# Minibinder variants against a Corynebacterium MoaD/ThiS family protein

The target was a MoaD/ThiS family protein from Corynebacterium.

Target sequence: MEIHYYAAARAARGEEIDNVDIAQYPDMKTLADLVGYLTRQYGELCAGGVNLGYVLQRSTFLTDGQSAHHDTNIRKTQRVDILPPFAGG

Starting binder sequence: SAARYAQISRFFAEEAARSRNYFLIMEVGGALYSYIEVVGAGARFNPSAVRGIIEDLDDDSLRIVLRALERYQADHPDNEPLNKVIAVIRERLA

In silico complex, binder last:
């Protein structure tokens, strides 16, 4: 599974792409589970001066090019795109 | 690019300045801009992705989004992913 980061999420993570081998995580079933995993692994990183965990909570997600919700099953998902809000205001 | 991001985020902030839905408009605007980058990097354009991104906006808020995108389009008339996003939004408002 490829995780693609854009804009503020890319800046906060410090990478454009992560790879997650879903087979190693049998309890990771939904998009919410994936977000929890990324937050635990990278959510306190401040690359680019922005907390990734905060960005992930406010982001829109695509699973294989489709708008997704937190309960979306991701066991067969090949690609996740993380689309953060505009900064500011 | 950083300059283009700054331009479009400013247009959204200006258009949304008096909306009670300011933060939701900025969330949707950022998602749409990143989706334009997704498609610009070679992904297939899916109208259903755009419809999902905008689904929680009322029509008044979506008209604000459209104005900000059309301001950006005026400076970037050859951006085909942007033109396709605008077309989906116009269809929803028709």
């Amino acid at each position: 599974m490829e995780i693609h980061y854009y804009a503020a999420a890319r800046a906060a993570r410090g990478e454009e792409i992560d790879n997650v081998d879903i087979a190693q995580y049998p309890d990771m079933k939904t998009l919410a589970d994936l977000v929890g995993y990324l937050t635990r692994q990278y959510g306190e990183l401040c690359a680019g001066g922005v907390n990734l965990g905060y960005v992930l909570q406010r982001s829109t997600f695509l699973t294989d090019g489709q708008s997704a919700h937190h309960d979306t099953n991701i066991r067969k998902t090949q690609r996740v795109d993380i689309l953060p809000p505009f900064a500011g205001g | 690019s950083a300059a283009r991001y700054a331009q479009i985020s400013r247009f959204f902030a200006e258009e949304a300045a008096r909306s009670r839905n300011y933060f939701l408009i900025m969330e949707v605007g950022g998602a749409l801009y990143s989706y334009i980058e997704v498609v610009g990097a070679g992904a297939r354009f899916n109208p259903s992705a755009v419809r999902g991104i905008i689904e929680d906006l009322d029509d008044d808020s979506l008209r604000i989004v459209l104005r900000a995108l059309e301001r950006y389009q005026a400076d970037h008339p050859d951006n085909e992913p942007l033109n396709k996003v605008i077309a989906v939004i116009r269809e929803r408002l028709a």

All structures and outcomes here came from predictions rather than from measurements of binding.

## Isoleucine 8 to leucine, phenylalanine 12 to leucine, glutamate 37 to leucine, valine 38 to arginine

This design ranked far worse than the start and was set aside. It had no reliable pose, so its contacts were unknown. Leucine could not replace the salt bridge from binder Glu37 to target Arg10, and arginine may have crowded the space beside target Tyr6.

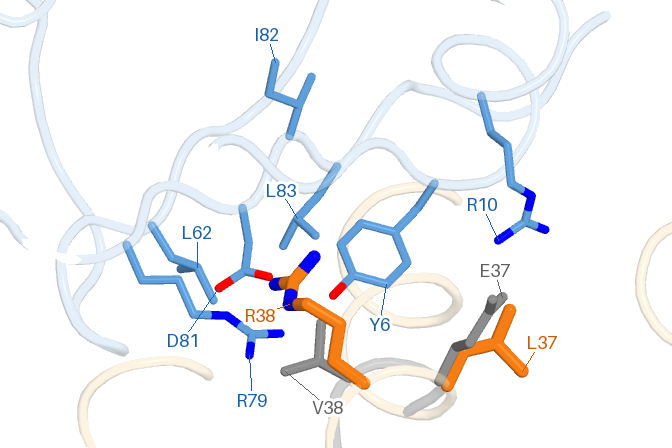
Binder Arg38 and Leu37 overlaid on the starting pose near target Tyr6, Arg10 and Asp81, with old side chains gray, new ones orange and target residues blue. Dashes in these pictures mark polar contacts in a single prediction; the text counts only contacts that most of the models share.

## Tyrosine 22 to phenylalanine, valine 38 to leucine, alanine 49 to proline, isoleucine 53 to threonine

The calculation strongly disfavored these mutations, and the start remained the best design so far. Binder Leu38 kept valine's contact with target Tyr6 but lost Asp81. Binder Pro49 settled against target Leu62, while the hydrogen bonds from binder Asn46 and Ser48 to target Gly65 and Gln66 disappeared, perhaps because proline shifted the nearby backbone.

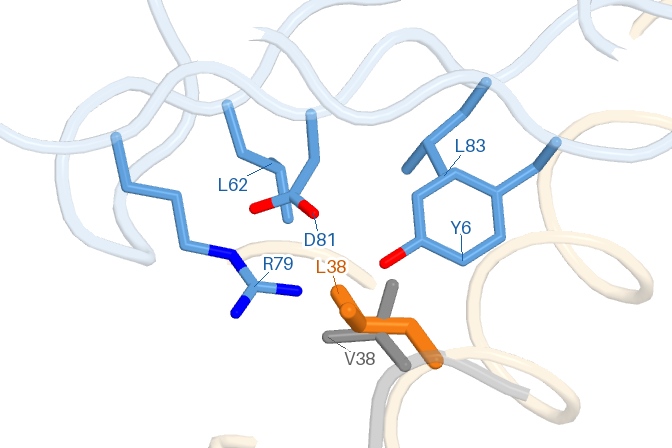
Valine 38 to leucine, beside target Tyr6 and Asp81.

## Glutamine 7 to glutamate, glutamate 27 to lysine, glycine 29 to methionine, alanine 41 to lysine

Predicted affinity increased greatly, and all four mutations were carried forward. Binder Lys41 formed a salt bridge to target Glu16, where alanine had made no lasting contact, although it also approached the positive target Arg10. Binder Met29 added hydrophobic contact with target Phe86, while binder Glu7 stayed off the interface.

These gains apparently outweighed losing binder Glu27's salt bridge to target Arg58 and the hydrogen bonds from binder Tyr5 and Ala31 to the target backbone. No single mutation could be credited.

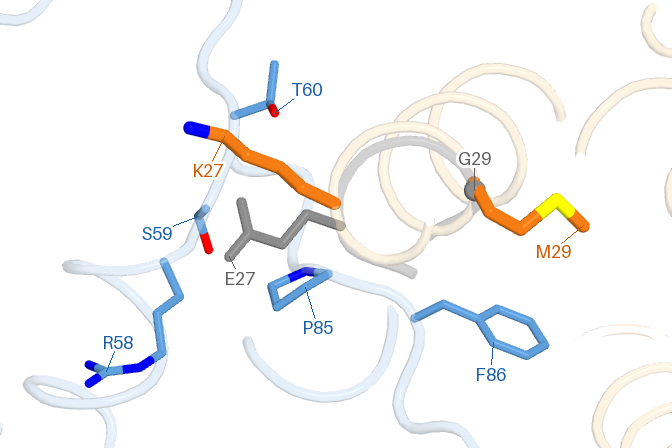
Glutamate 27 to lysine and glycine 29 to methionine, near target Arg58 and Phe86.

## Serine 34 to aspartate, tyrosine 35 to methionine, alanine 43 to tyrosine, glycine 52 to glutamine

Against the new best design so far, this set was computed to be highly unfavorable and was dropped. No dependable complex emerged. Binder Ser34 had nestled against target Tyr6 and Leu83, where burying a charge would probably be costly. Methionine also removed the binder ring that had met target Leu62.

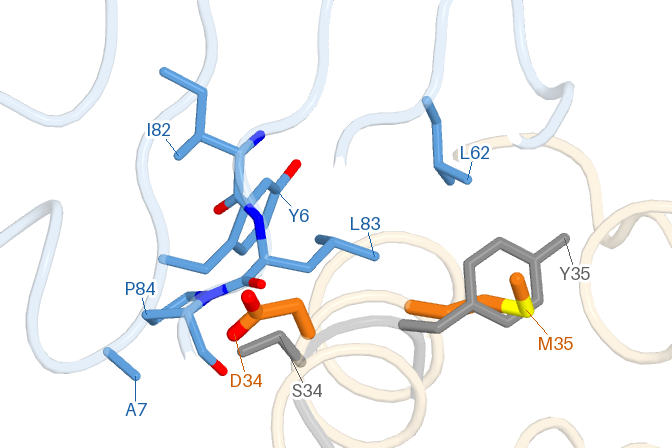
Binder Asp34 and Met35 overlaid on the earlier pose, near target Tyr6, Leu62 and Leu83.

## Lysine 27 to glutamate, methionine 29 to glycine, valine 38 to isoleucine, lysine 41 to alanine

This design ranked far worse and was not kept. Binder Ile38 preserved the contacts with target Tyr6 and Asp81. The three reversions, however, removed the salt bridge to target Glu16 and methionine's contact with target Phe86 without restoring the bridge to target Arg58, which plausibly explained the decline.

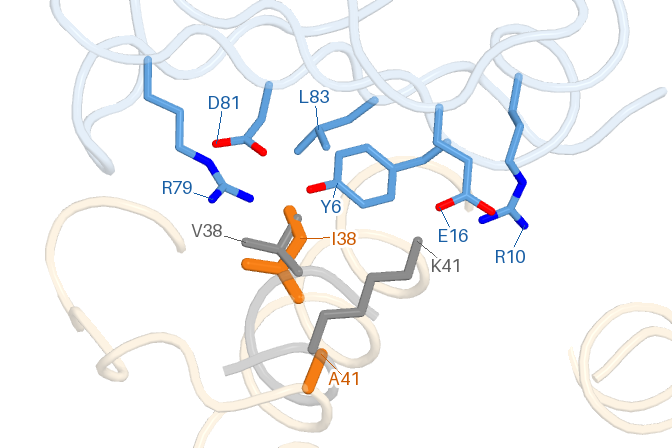
Valine 38 to isoleucine and lysine 41 to alanine, near target Tyr6 and Glu16.

## Asparagine 46 to histidine, serine 48 to arginine, glycine 52 to proline

Predicted affinity decreased sharply, leaving the best design so far unchanged. The binder could not be placed with confidence. Its small polar Asn46 and Ser48 had hydrogen-bonded to the target's Gly65 backbone and Gln66. Larger side chains may have spoiled that geometry, and proline may have distorted the third helix.

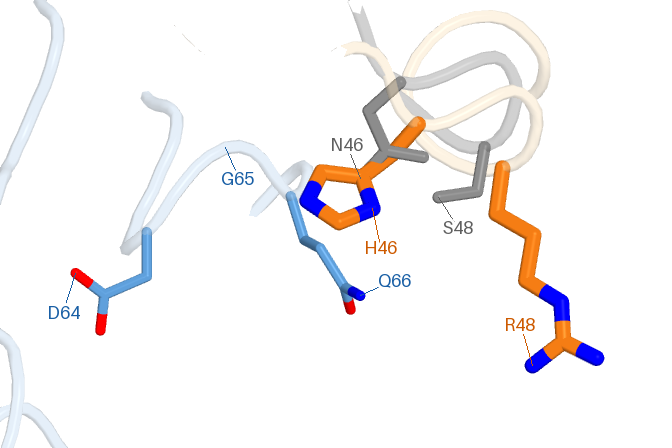
Asparagine 46 to histidine and serine 48 to arginine, near target Gly65 and Gln66.

## Lysine 27 to tyrosine, serine 34 to tryptophan, serine 48 to threonine

These mutations were strongly disfavored by the calculation and discarded. The pose was uncertain. Binder Lys27 had only brushed the target, so likelier causes were tryptophan's bulk against target Tyr6 and Leu83, or a disturbed hydrogen bond to target Gln66.

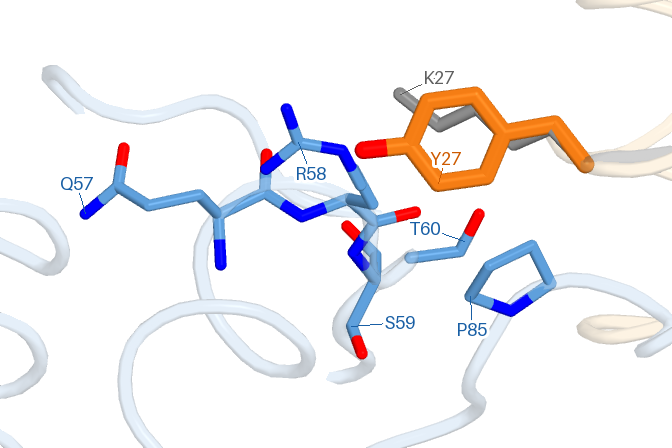
Binder Tyr27 overlaid on the earlier pose, near target Arg58 and Pro85.

## Methionine 26 to valine, alanine 31 to glycine, alanine 43 to glycine, isoleucine 53 to threonine

The design ranked far worse and went no further. It lacked a trustworthy pose. Binder Met26 had held target Phe86 through both side chain and backbone, and binder Ala31 had rested on target Thr60 and Leu83. Valine and glycine offered less hydrophobic surface and may also have destabilized the second helix.

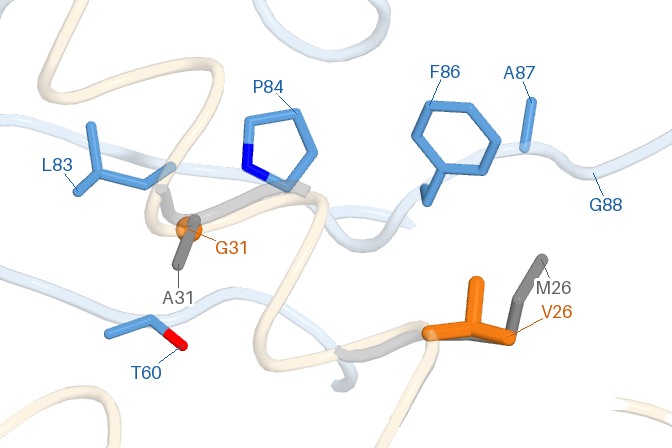
Binder Val26 and Gly31 overlaid on the earlier pose, near target Thr60, Leu83 and Phe86.

## Phenylalanine 23 to tyrosine, lysine 27 to glutamine, lysine 41 to glutamine, alanine 43 to leucine

A large decrease in predicted affinity ruled this set out. Neutral Gln41 in the binder lost the salt bridge to target Glu16, and a new contact between binder Leu43 and target Arg79 evidently did not compensate. Contacts at binder positions 23 and 27 were unchanged, making the charge at 41 a plausible cause.

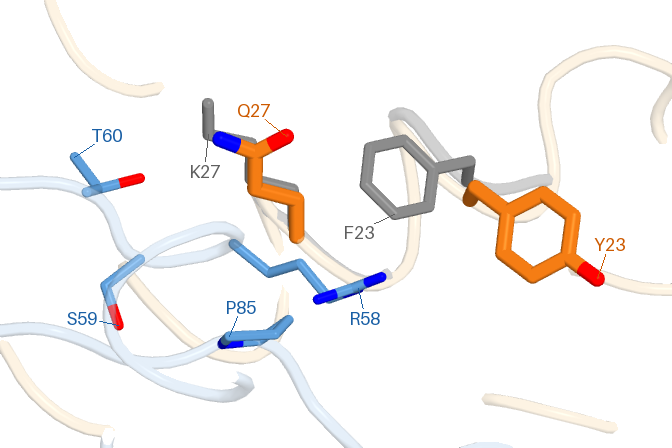
Lysine 27 to glutamine and phenylalanine 23 to tyrosine, with target Arg58 and Pro85.

## Serine 34 to histidine, tyrosine 35 to methionine, glutamate 37 to threonine, glycine 52 to tyrosine

This combination was computed to be very unfavorable and was not retained. Its placement was unresolved. Histidine may have been too large for serine's site against target Tyr6 and Leu83, and threonine lacked the reach and charge to pair with target Arg10.

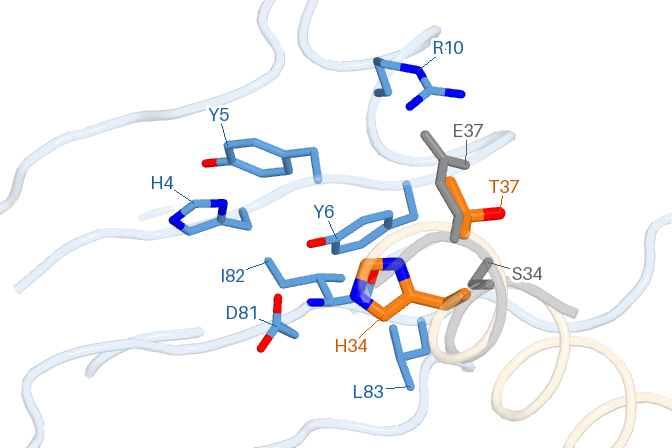
Binder His34 and Thr37 overlaid on the earlier pose, near target Tyr6, Arg10 and Leu83.

## Serine 9 to leucine, methionine 26 to isoleucine, glutamate 37 to leucine

The calculation heavily disfavored this design, so the best design so far stood. No reliable pose was found. Leucines could supply neither binder Ser9's hydrogen bond to the target Gly89 backbone nor the salt bridge to target Arg10. Branched isoleucine may also have fitted target Phe86 less well than flexible methionine.

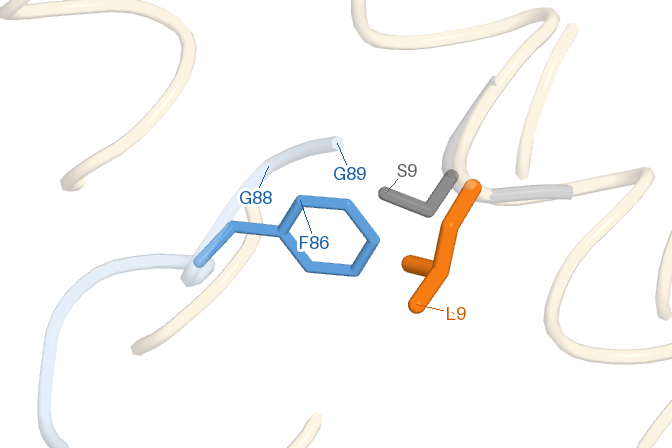
Binder Leu9 overlaid on the earlier pose, near target Phe86 and Gly89.

## Serine 9 to asparagine, lysine 41 to histidine, asparagine 46 to histidine, isoleucine 53 to tyrosine

These mutations ranked far worse and were left behind. With the pose in doubt, any explanation was tentative. Mostly neutral histidine would be a weaker partner than lysine for target Glu16, and the mutations at binder positions 9 and 46 put hydrogen bonds to the target backbone at risk.

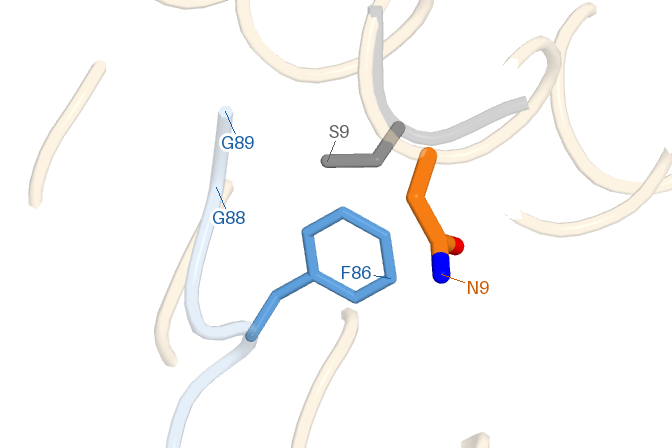
Binder Asn9 overlaid on the earlier pose, near target Phe86 and Gly89.

## Alanine 6 to arginine, tyrosine 22 to phenylalanine, methionine 29 to glycine

This design ranked better and became the best design so far. Binder Phe22 lay against target Gly88, whose lack of a side chain may have suited a flat ring; tyrosine had made no lasting contact. Binder Tyr5 regained its hydrogen bond to the target Ala87 backbone, and binder Lys27 settled onto target Pro85.

Binder Arg6 stayed off the interface, and Gly29 only grazed target Phe86. Methionine's contact there was therefore dispensable in this combination, although the gain could not be assigned to one mutation.

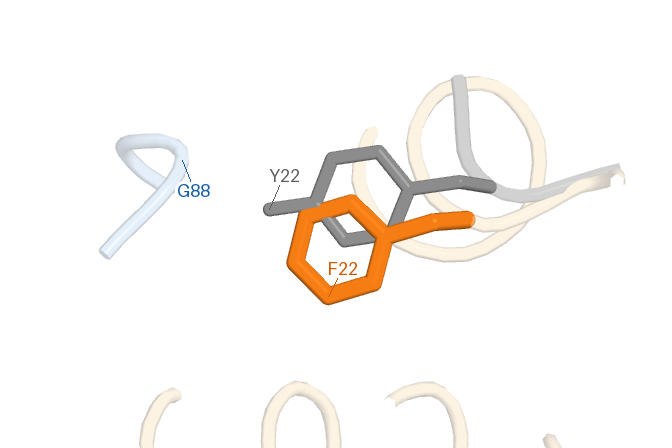
Tyrosine 22 to phenylalanine, beside target Gly88.

## Isoleucine 8 to tryptophan, alanine 31 to valine, valine 38 to methionine, isoleucine 53 to glutamine

Predicted affinity decreased steeply from the new best design so far, and the set was dropped. The enlarged binder residues 8, 31 and 38 kept their partners, and Met38 also reached target Leu62. Yet contacts with target Ala7 and Gly88 vanished, along with binder Met26's backbone hydrogen bond to target Phe86, suggesting that the added bulk displaced the target's tail.

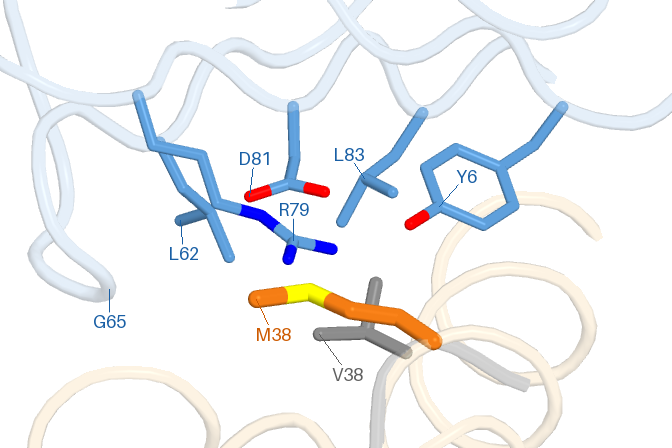
Valine 38 to methionine, near target Tyr6, Leu62 and Asp81.

## Serine 9 to phenylalanine, methionine 26 to phenylalanine, lysine 27 to methionine, glutamate 37 to phenylalanine

Computed to be strongly unfavorable, this design was not kept. Binder Phe26 and Met27 preserved the earlier contacts, and Phe9 spread along target Phe86, Ala87 and Gly88. Binder Phe37 still met target Tyr6 but lost the salt bridge to Arg10. Binder Tyr5, Phe22 and Ala31 also lost packing, so the extra hydrophobic surface appeared to be a poor trade.

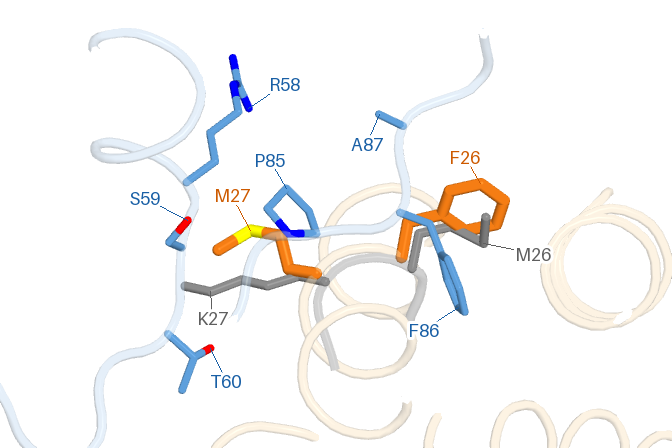
Lysine 27 to methionine and methionine 26 to phenylalanine, near target Pro85 and Phe86.

## Isoleucine 8 to valine, phenylalanine 22 to proline, alanine 31 to methionine, isoleucine 53 to valine

This set ranked far worse and was discarded. Binder Val8 still met target Phe86, and binder Met31 gained contact with target Ser59 and a backbone hydrogen bond to Pro84. However, binder Pro22 lost target Gly88 and may have strained its own helix, while binder Ser48 lost its hydrogen bond to target Gln66.

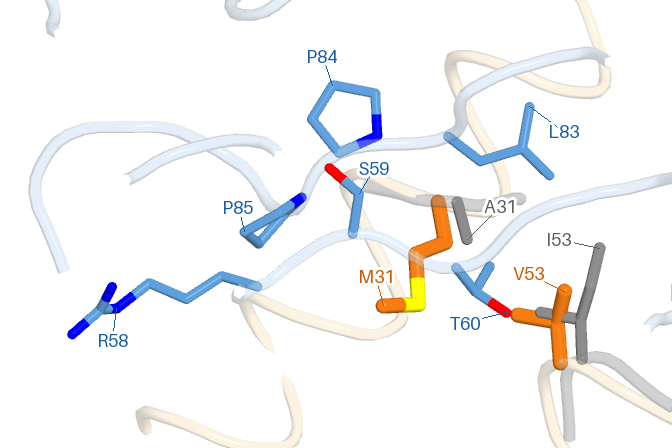
Alanine 31 to methionine and isoleucine 53 to valine, near target Thr60 and Leu83.

## Lysine 27 to serine, alanine 31 to serine, serine 34 to lysine, valine 38 to methionine

The calculation strongly disfavored these mutations, and none was adopted. The complex could not be modelled reliably. Lysine probably fitted poorly in serine's place against target Tyr6 and Leu83, and the new serines offered less hydrophobic surfaces to target Pro85 and Leu83.

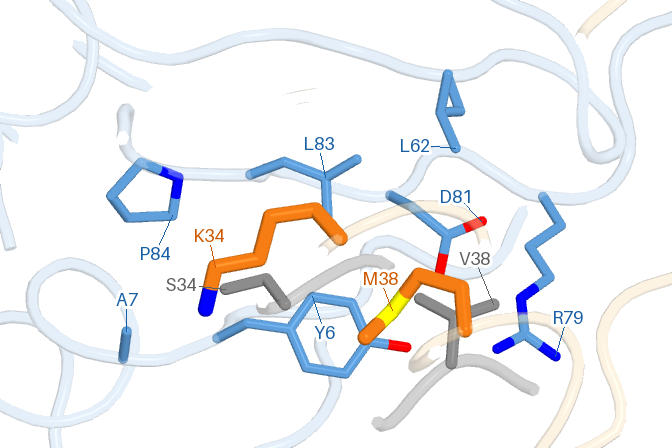
Binder Lys34 and Met38 overlaid on the earlier pose, near target Tyr6, Asp81 and Leu83.

## Phenylalanine 12 to leucine, methionine 26 to glycine, glutamate 55 to tyrosine

Predicted affinity decreased, and the best design so far was retained. Binder Gly26 kept the backbone hydrogen bond to target Phe86 but lost the side-chain packing, a likely cost alongside binder Lys27's lost contact with target Pro85. Binder Leu12 still reached target Phe86, and binder Tyr55 made no lasting contact.

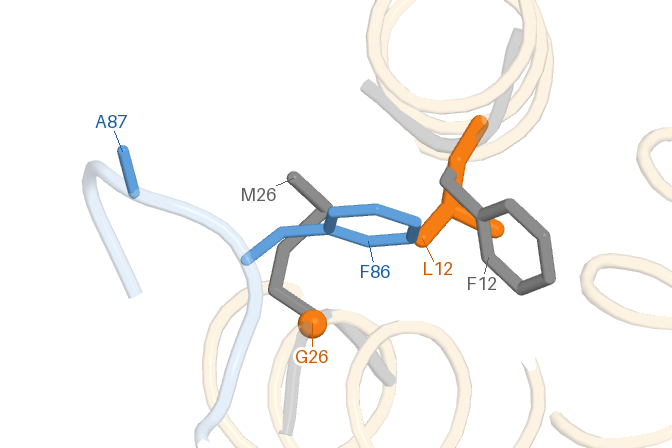
Methionine 26 to glycine and phenylalanine 12 to leucine, near target Phe86.

## The best design and what the predictions favor

The best design overall ranked far better than the start and had a confidently predicted interface. It carried alanine 6 to arginine, glutamine 7 to glutamate, tyrosine 22 to phenylalanine, glutamate 27 to lysine and alanine 41 to lysine.

Final binder sequence: SAARYREISRFFAEEAARSRNFFLIMKVGGALYSYIEVVGKGARFNPSAVRGIIEDLDDDSLRIVLRALERYQADHPDNEPLNKVIAVIRERLA

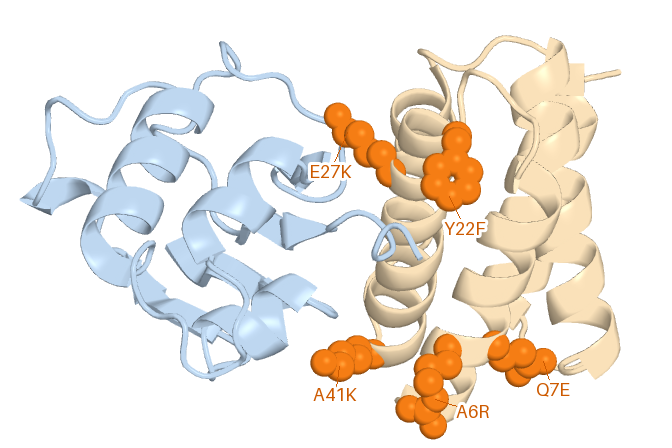
The final complex, with the target pale blue, the binder pale orange and side chains that differ from the start as orange spheres.

Because mutations always came in groups, preferences at single positions remained inferences. The predictions favored a largely hydrophobic pocket around target Phe86, built from binder Tyr5, Ile8, Ser9, Phe12, Met26 and Tyr33, with Tyr5 and Met26 hydrogen-bonding to the target backbone. Alongside it, binder Phe22 and Lys27 covered target Gly88 and Pro85.

Against the target's strands, the predictions favored compact binder residues: Ala31 on Thr60 and Leu83, Ser34 on Tyr6 and Leu83, and Val38 on Tyr6 and Asp81, plus aromatic Tyr35 on Leu62. They also favored complementary charges, pairing binder Glu37 with target Arg10 and binder Lys41 with target Glu16, and small polar side chains at binder positions 46 and 48 for target Gly65 and Gln66.

The calculation disfavored designs that put bulk or charge at binder position 34, removed either salt bridge, shortened Met26, introduced proline into helices or gained hydrophobic bulk at the expense of existing polar contacts.